# A nanobody against an MmcQ/YjbR family protein

The target is a bacterial DNA-binding protein of the MmcQ/YjbR family.

Target sequence: MDQEDVRRHCLRKRGKITEEFPFDEEVLVYKVHGKIFLLTNVDELPLSMNLKCDPERAVELRERYAAVRPGYHMHKKHWNTVTADGTVPDDVLYGLIDHSYDEVVKGLPAAVRKGLESGRTPQSRNSHETPKRTLRS

The binder is a nanobody of 118 residues, numbered sequentially along the chain, without an antibody numbering scheme.

Starting design: QVQLVEYGGGSVQAGGYLRLSCVASGSIFGINMMGWYRQAPGKERELVASIYIDGSTYYADSVKGRFTISRDNAKNTVYLQMNSLKPEDTAVYYCAALPFGKDADIYWGQGTQVTVSS

Here is the predicted structure of the unmutated complex.
Amino acid sequence: MDQEDVRRHCLRKRGKITEEFPFDEEVLVYKVHGKIFLLTNVDELPLSMNLKCDPERAVELRERYAAVRPGYHMHKKHWNTVTADGTVPDDVLYGLIDHSYDEVVKGLPAAVRKGLESGRTPQSRNSHETPKRTLRS
Amino acid sequence: QVQLVEYGGGSVQAGGYLRLSCVASGSIFGINMMGWYRQAPGKERELVASIYIDGSTYYADSVKGRFTISRDNAKNTVYLQMNSLKPEDTAVYYCAALPFGKDADIYWGQGTQVTVSS
């Protein structure tokens, strides 16, 4: 899994999806309806992601996978740092991205959340910001 | 919930200096990233400088060597020292912060005006 794989997976998510560099040219964030569900440093190797997680599941994942650690510079109860170092299968990594998206969606206003869960709102690519830098593999 | 308040804006002649501060208050477990944006009339808002909790910094090319960002983690405050000011630095300056929290929300201040006259 590389940065382009992450970008493609995030941009396919339902709702108002944006990508932006809010504080530098290196830390890319993906948002759903303005709420961050994935942060990554596009220059960091191996690829690493900050992902929101249910607190009990976060503990279980950290015990199971060395590549899953308490969120780096994030709330450690609710966020994991997940490294794509080859020790976690890609389908598990995609599932962790999906879980982060779902956890963030739970915190959205009820009307917005219900629209996303019904599957009737198409993803709009015209609403996201283009990153200032080309992603690197 | 976090509130950001900017201080230190004002009017100055070209070549002068100003020091901005932004104080974060509210339910805070800590702040990962803080930064300054600016928006001139008729222009898009742009990132000026940012600082992470570990002390690493970023500067836009237009301000490198003239502006210095710093933070006081004990006070949840970020500073922007602006030296060698130019008329093109005239803008409303906004503080932004990403605190540690259950949600990863970016918070914004109301803005402070900086005016640099030639």
């Amino acid at each position: 899994m590389d940065q382009e794989d992450v970008r493609r997976h995030c941009l396919r998510k339902r709702g108002k999806i944006t990508e932006e560099f809010p504080f530098d040219e290196e830390v890319l964030v993906y948002k759903v309806h303005g709420k961050i569900f994935l942060l990554t440093n596009v220059d960091e190797l191996p690829l690493s992601m900050n992902l929101k997680c249910d607190p009990e599941r976060a503990v279980e994942l950290r015990e199971r996978y060395a590549a899953v650690r308490p969120g780096y510079h994030m709330h450690k109860k609710h966020w994991n740092t997940v490294t794509a170092d080859g020790t976690v299968p890609d389908d598990v990594l995609y599932g962790l991205i999906d879980h982060s998206y779902d956890e963030v969606v739970k915190g959205l206003p009820a009307a917005v959340r219900k629209g996303l869960e019904s599957g009737r709102t198409p993803q709009s690519r015209n609403s996201h910001e283009t990153p200032k830098r080309t992603l690197r593999s | 919930q976090v509130q950001l308040v900017e201080y230190g804006g004002g009017s100055v002649q070209a070549g002068g200096y100003l020091r901005l501060s932004c104080v974060a208050s509210g339910s805070i477990f800590g702040i990962n990233m803080m930064g300054w944006y600016r928006q001139a009339p008729g222009k898009e808002r742009e990132l000026v400088a940012s600082i992470y909790i570990d002390g690493s910094t970023y500067y836009a090319d237009s301000v490198k060597g003239r502006f210095t960002i710093s933070r006081d983690n004990a006070k949840n405050t970020v500073y922007l020292q602006m030296n060698s000011l130019k008329p093109e630095d005239t803008a409303v300056y906004y503080c932004a912060a990403l605190p540690f929290g259950k949600d990863a929300d970016i918070y914004w201040g109301q803005g402070t005006q900086v005016t640099v006259s030639s």

The site on the target spans two loop regions and the strands beside them. One loop carries P22, F23, D24 and E25, and the other carries Y72, H73, M74, H75 and H78. The strands contribute V27, K31, K35, I36, L39, K52 and W79.

All structures and binding outcomes described here come from computation, with no experimental measurement. Each round mutates the best design so far and is compared with it.

## Around the target's F23 and its acidic neighbours

Round 1 makes S50T in CDR2, and the calculation strongly disfavors it. The binder's S50 packs against the target's F23 and hydrogen-bonds to its backbone, whereas the threonine variant has no reliable predicted pose. Threonine keeps the hydroxyl but adds a methyl group, which may crowd the ring or turn the hydroxyl away from its partner.

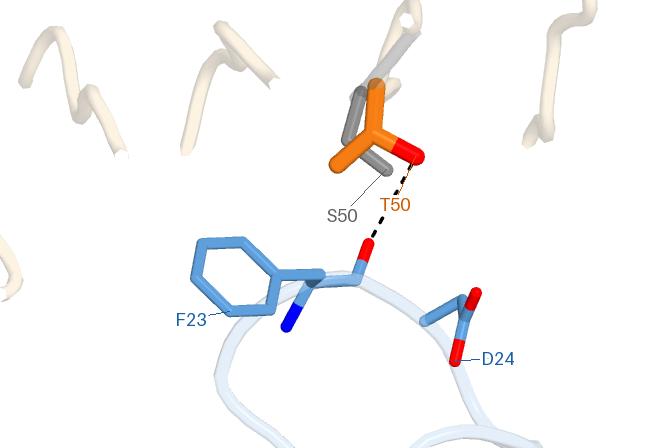
S50T beside the target's F23 and D24, with the old side chain in gray, the new one in orange and target residues in blue. Dashes in these pictures mark polar contacts in a single prediction; the discussion ignores those that don't recur across predictions.

In round 2, A96D in CDR3 is far inferior by the score. The binder's alanine also lies against the target's F23, and with aspartate the complex cannot be modelled with confidence. A likely reason is the cost of stripping water from a carboxylate to place it against a nonpolar ring.

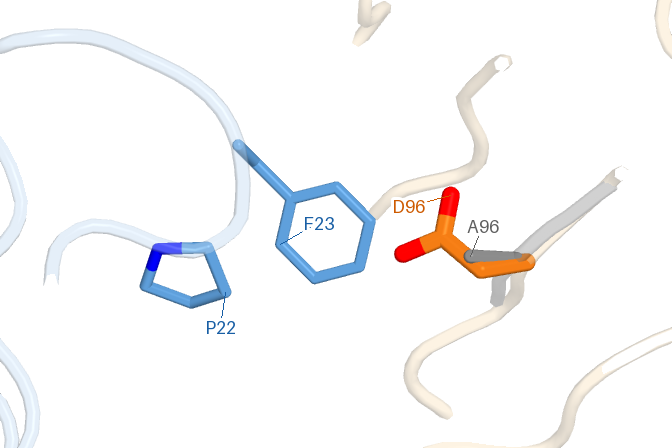
A96D near the target's P22 and F23, with the variant laid onto the earlier pose.

Round 3 tries Y58V in CDR2, which is heavily disfavored. The binder's tyrosine rests on the target's D24 and E25, while the variant finds no dependable placement. Even acidic residues offer carbon surfaces for a flat ring to cover, and valine is probably too short to do so.

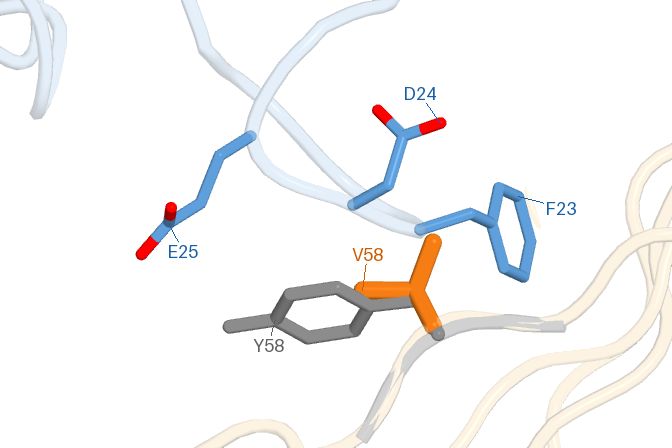
Y58V beside the target's F23, D24 and E25, with the variant superimposed on the earlier pose.

## Across both target loops

The combination in round 4, M34Y/I53E/G101S, is much inferior by the score. Beforehand, the binder's M34 in CDR1 only grazes the target's F23, its I53 in CDR2 packs on H73, and its G101 in CDR3 brushes H75 and W79. Afterwards the pose is uncertain. Added bulk, a new charge or lost glycine flexibility could each be responsible.

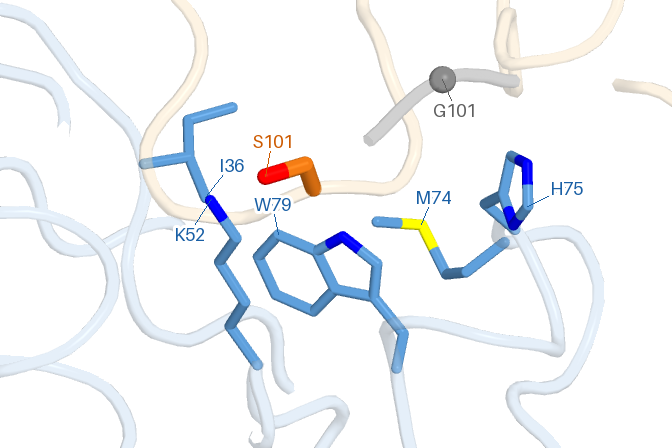
G101S among the target's I36, K52, M74, H75 and W79, with the variant laid onto the earlier pose.

Round 5 brings Y58L/F100S/D105Y, and the calculation again strongly disfavors the result. The binder gives up the ring that covers the target's D24 and E25, a CDR3 ring that packs on H73 and M74, and a CDR3 carboxylate that forms a salt bridge with K35. No trustworthy pose emerges. The loss cannot be divided among the mutations, though it fits the idea that position 58 suits an aromatic side chain.

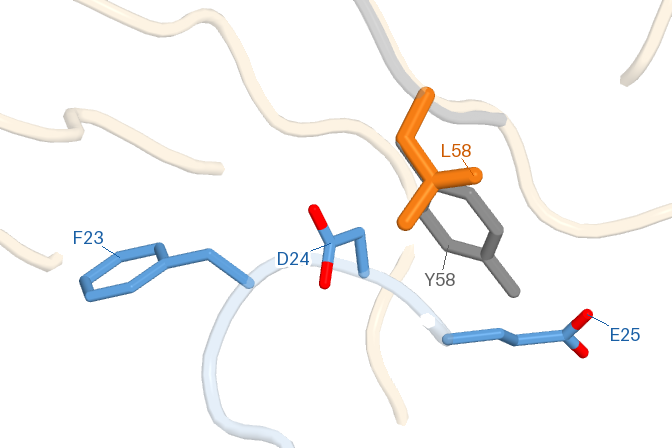
Y58L near the target's F23, D24 and E25, with the variant overlaid on the earlier pose.

## The margins of CDR1 and CDR2

G35I, the CDR1 mutation of round 6, is far inferior by the score. The binder's glycine makes only faint contact with the target's F23, yet isoleucine leaves the complex without a convincing pose. Glycine may be useful here because it leaves room for the target's ring.

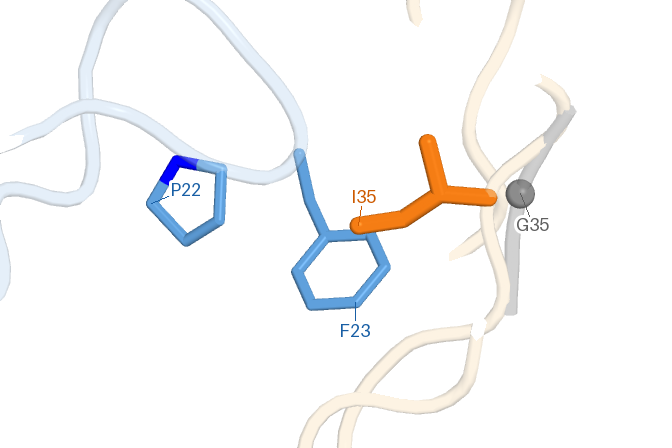
G35I near the target's P22 and F23, with the variant placed on the earlier pose.

Round 7 makes D54L in CDR2, which is favored by the calculation and gives a new best design so far. The binder's aspartate lies at the fringe of the target's Y72 and H73, and the leucine has no consistent target contact. The gains appear elsewhere: the binder's N32 adds a hydrogen bond to the H73 side chain, and its L98 packs on the target's I36. Removing a charge may let nearby loops settle, but local contacts do not explain the improvement.

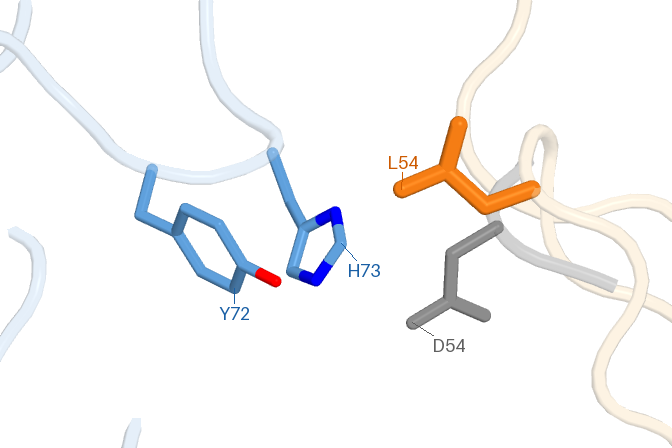
D54L beside the target's Y72 and H73.

## CDR2 and the CDR3 loop

In round 8, M34Y/Y52R/K102A is strongly disfavored. The binder's M34 is a marginal neighbour of the target's F23, and its Y52 in CDR2 hydrogen-bonds to D24. Its K102 in CDR3 packs on the target's H78 and makes backbone hydrogen bonds to K52 and W79. The variant cannot be placed reliably, so there is no evidence that arginine pairs with D24. M34Y has now appeared in two losing combinations, but it has not been tested alone.

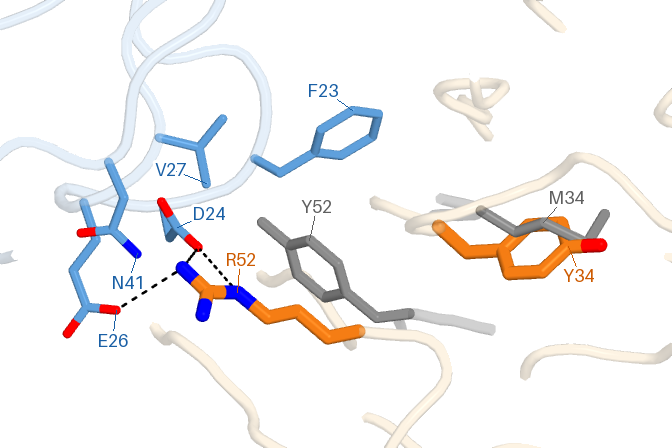
Y52R and M34Y near the target's F23, D24, E26, V27 and N41.

Round 9, Y52F/K102R/I106L, yields a design much inferior by the score. Lacking the hydroxyl, the binder's F52 trades its hydrogen bond to the target's D24 for packing on F23, D24 and V27. The binder's R102 keeps the lysine's contacts but brings its positive charge close to the target's K52. In CDR3, I106 packs on the target's P22, F23 and I36, whereas L106 holds only F23, and the binder's A96 also loses contact with that ring. Thinner packing, the missing hydrogen bond and charge repulsion are all plausible costs.

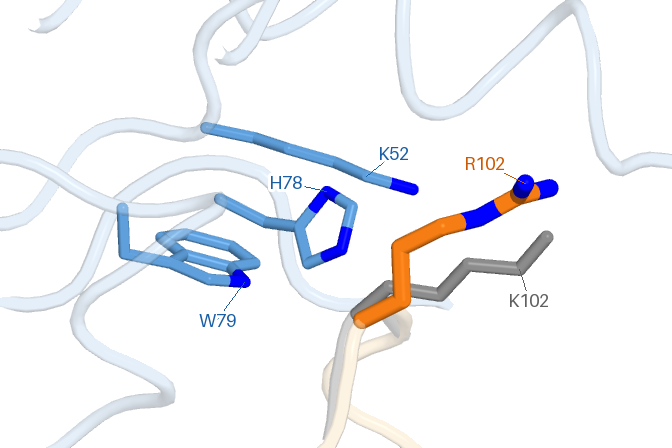
K102R beside the target's K52, H78 and W79.

## CDR1 and the target's histidine loop

Round 10 combines N32P/A96E/D105Y, and the calculation disfavors it by a wide margin. The nanobody adopts a different pose. In CDR1, N32 packs on and hydrogen-bonds to the target's H73, while P32 lies on F21 and E25. The binder's residue 96 leaves the target's F23 for a salt bridge with R7, and its residue 105 loses the salt bridge with K35 without finding a lasting partner. New contacts in a displaced pose need not make up for the old ones.

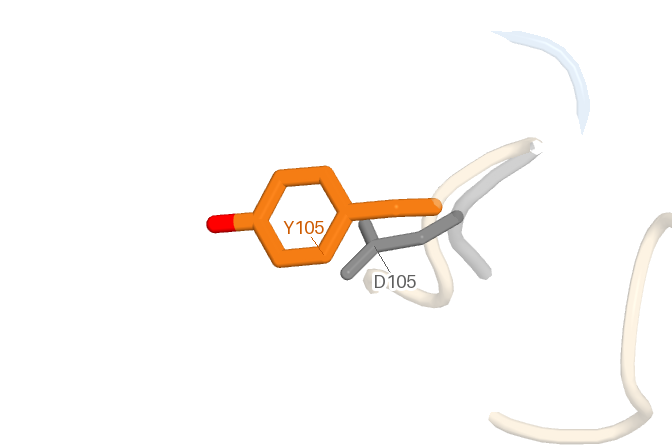
D105Y with the old binder laid onto the new pose, where no target residue is close enough to be drawn.

N32L alone, in round 11, is far inferior by the score. Asparagine hydrogen-bonds to both the backbone and the side chain of the target's H73. Leucine is similar in size but cannot make those bonds, and it only brushes L39, H73 and M74. The binder's I53 gains packing on H73, while its Y52 loses the hydrogen bond to the target's D24. In this setting, the new packing apparently fails to repay the lost polar contacts.

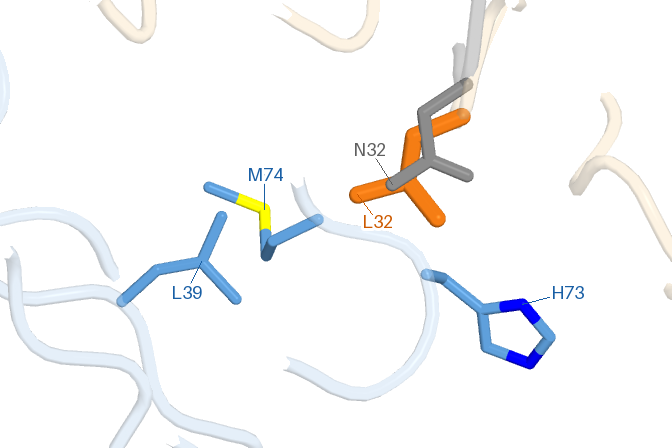
N32L near the target's L39, H73 and M74.

Round 12 joins N32L with two CDR3 mutations as N32L/P99R/K102R. This design is far superior by the score and becomes the best design so far. The binder's L32 again gives up the hydrogen bonds, lying lightly against the target's Y72, H73 and M74. Its R99 just reaches H75, where proline has no stable contact. Its R102 keeps the packing on the target's H78 and the backbone hydrogen bond to K52, but drops the one to W79.

Elsewhere, the binder's F29 now packs on the target's H73 and M74, and its M33 reaches V27. Meanwhile the binder's L98, F100 and D105 lose their packing on the target's I36, H73 and K35, respectively. Replacing proline may free CDR3 to rearrange and let CDR1 fit differently, but P99R is never tested alone, so the credit belongs to the combination. A mutation that loses by itself can be part of a winning set.

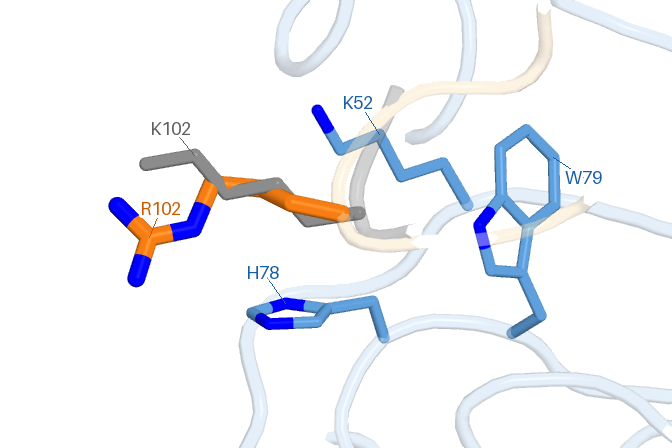
K102R with the target's K52, H78 and W79.

## The F23 pocket and the target's lysines

Round 13 makes M33F in CDR1, which the calculation favors, and it is carried forward. The binder's methionine packs on the target's F23 and V27. Phenylalanine keeps both and extends to D24, suggesting that a broad, rigid ring covers this patch better than a flexible chain.

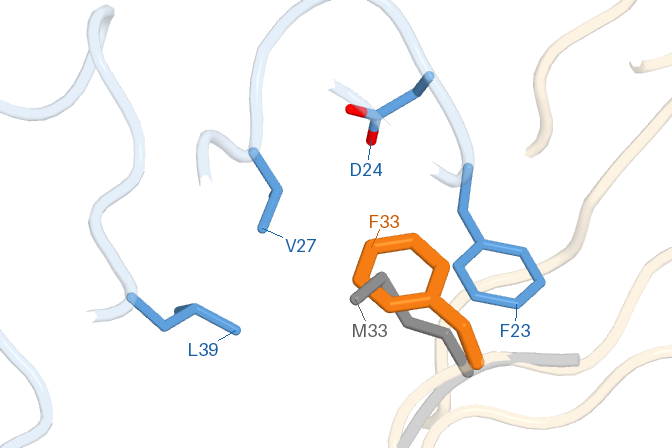
M33F among the target's F23, D24, V27 and L39.

In round 14, G35R proves much inferior by the score. The binder's glycine sits just within reach of the target's F23, and arginine there gives no credible pose. Since both nonpolar isoleucine and charged arginine lose at this position, lack of space is the simplest inference.

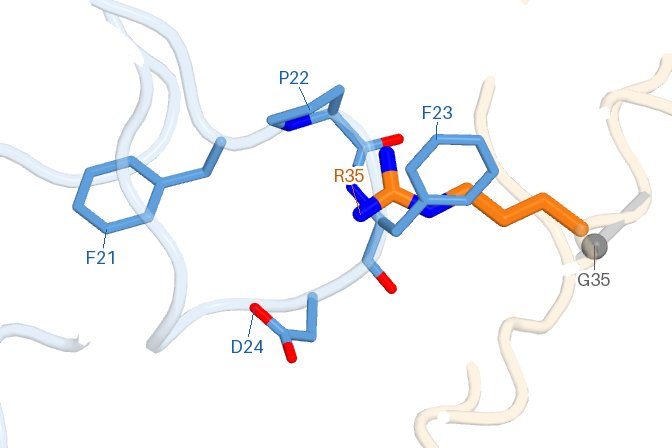
G35R near the target's F21, P22, F23 and D24, with the variant laid onto the earlier pose.

Round 15 tests D103Q in CDR3, which is about level by the score, so the best design so far stands. The binder's aspartate forms salt bridges with the target's K35 and K52, while glutamine merely skims K52, W79 and G107. The contacts do not explain why so little changes, though salt bridges often repay little more than the cost of displacing water.

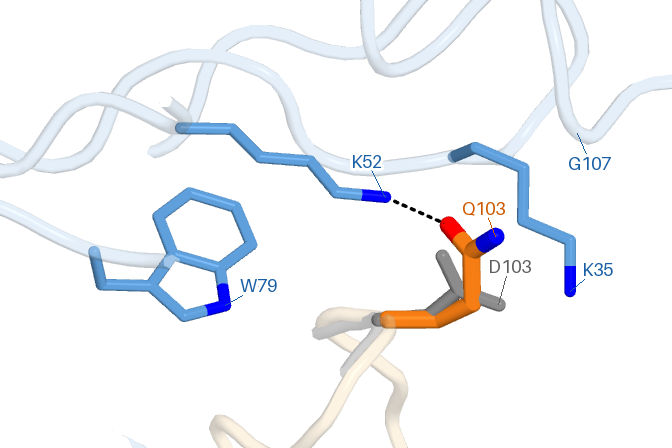
D103Q near the target's K35, K52, W79 and G107.

## What the target asks of a binder

The best design overall is that of round 13, carrying N32L/M33F/D54L/P99R/K102R. It is far superior to the start by the score, and its interface is predicted with confidence.

Final design: QVQLVEYGGGSVQAGGYLRLSCVASGSIFGILFMGWYRQAPGKERELVASIYILGSTYYADSVKGRFTISRDNAKNTVYLQMNSLKPEDTAVYYCAALRFGRDADIYWGQGTQVTVSS

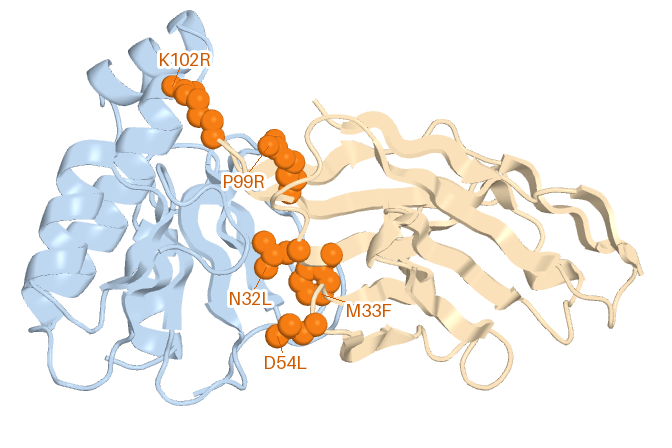
The whole final complex, with the target in pale blue, the binder in pale orange and side chains that differ from the start as orange spheres.

The predictions favor a snug, largely nonpolar pocket for the target's F23, lined by the binder's F33, L47, S50, A96, L98 and I106. They favor an aromatic ring at binder position 33, glycine at 35, serine at 50 and alanine at 96. At the rim, the binder's Y37 hydrogen-bonds to the backbone of the target's P22, and tyrosine is the preferred residue at binder position 58, over D24 and E25.

Along the target's Y72, H73 and M74, the favored design presents hydrophobic side chains: F29, I53, L54 and F100. Its CDR3 backbone hydrogen-bonds to the target's K52, H75 and W79, while its R102 packs on H78 and its A104 on I36 and W79. The binder's D103 and D105 face the target's lysines, although the charge at 103 appears dispensable and that at 105 is never tested alone.

The calculations argue against bulk at binder position 35, branching at 50, an acid at 96 and a short aliphatic side chain at 58. They favor leucine at 32 only in company with P99R/K102R. Without those partners, the hydrogen-bonding asparagine is preferred.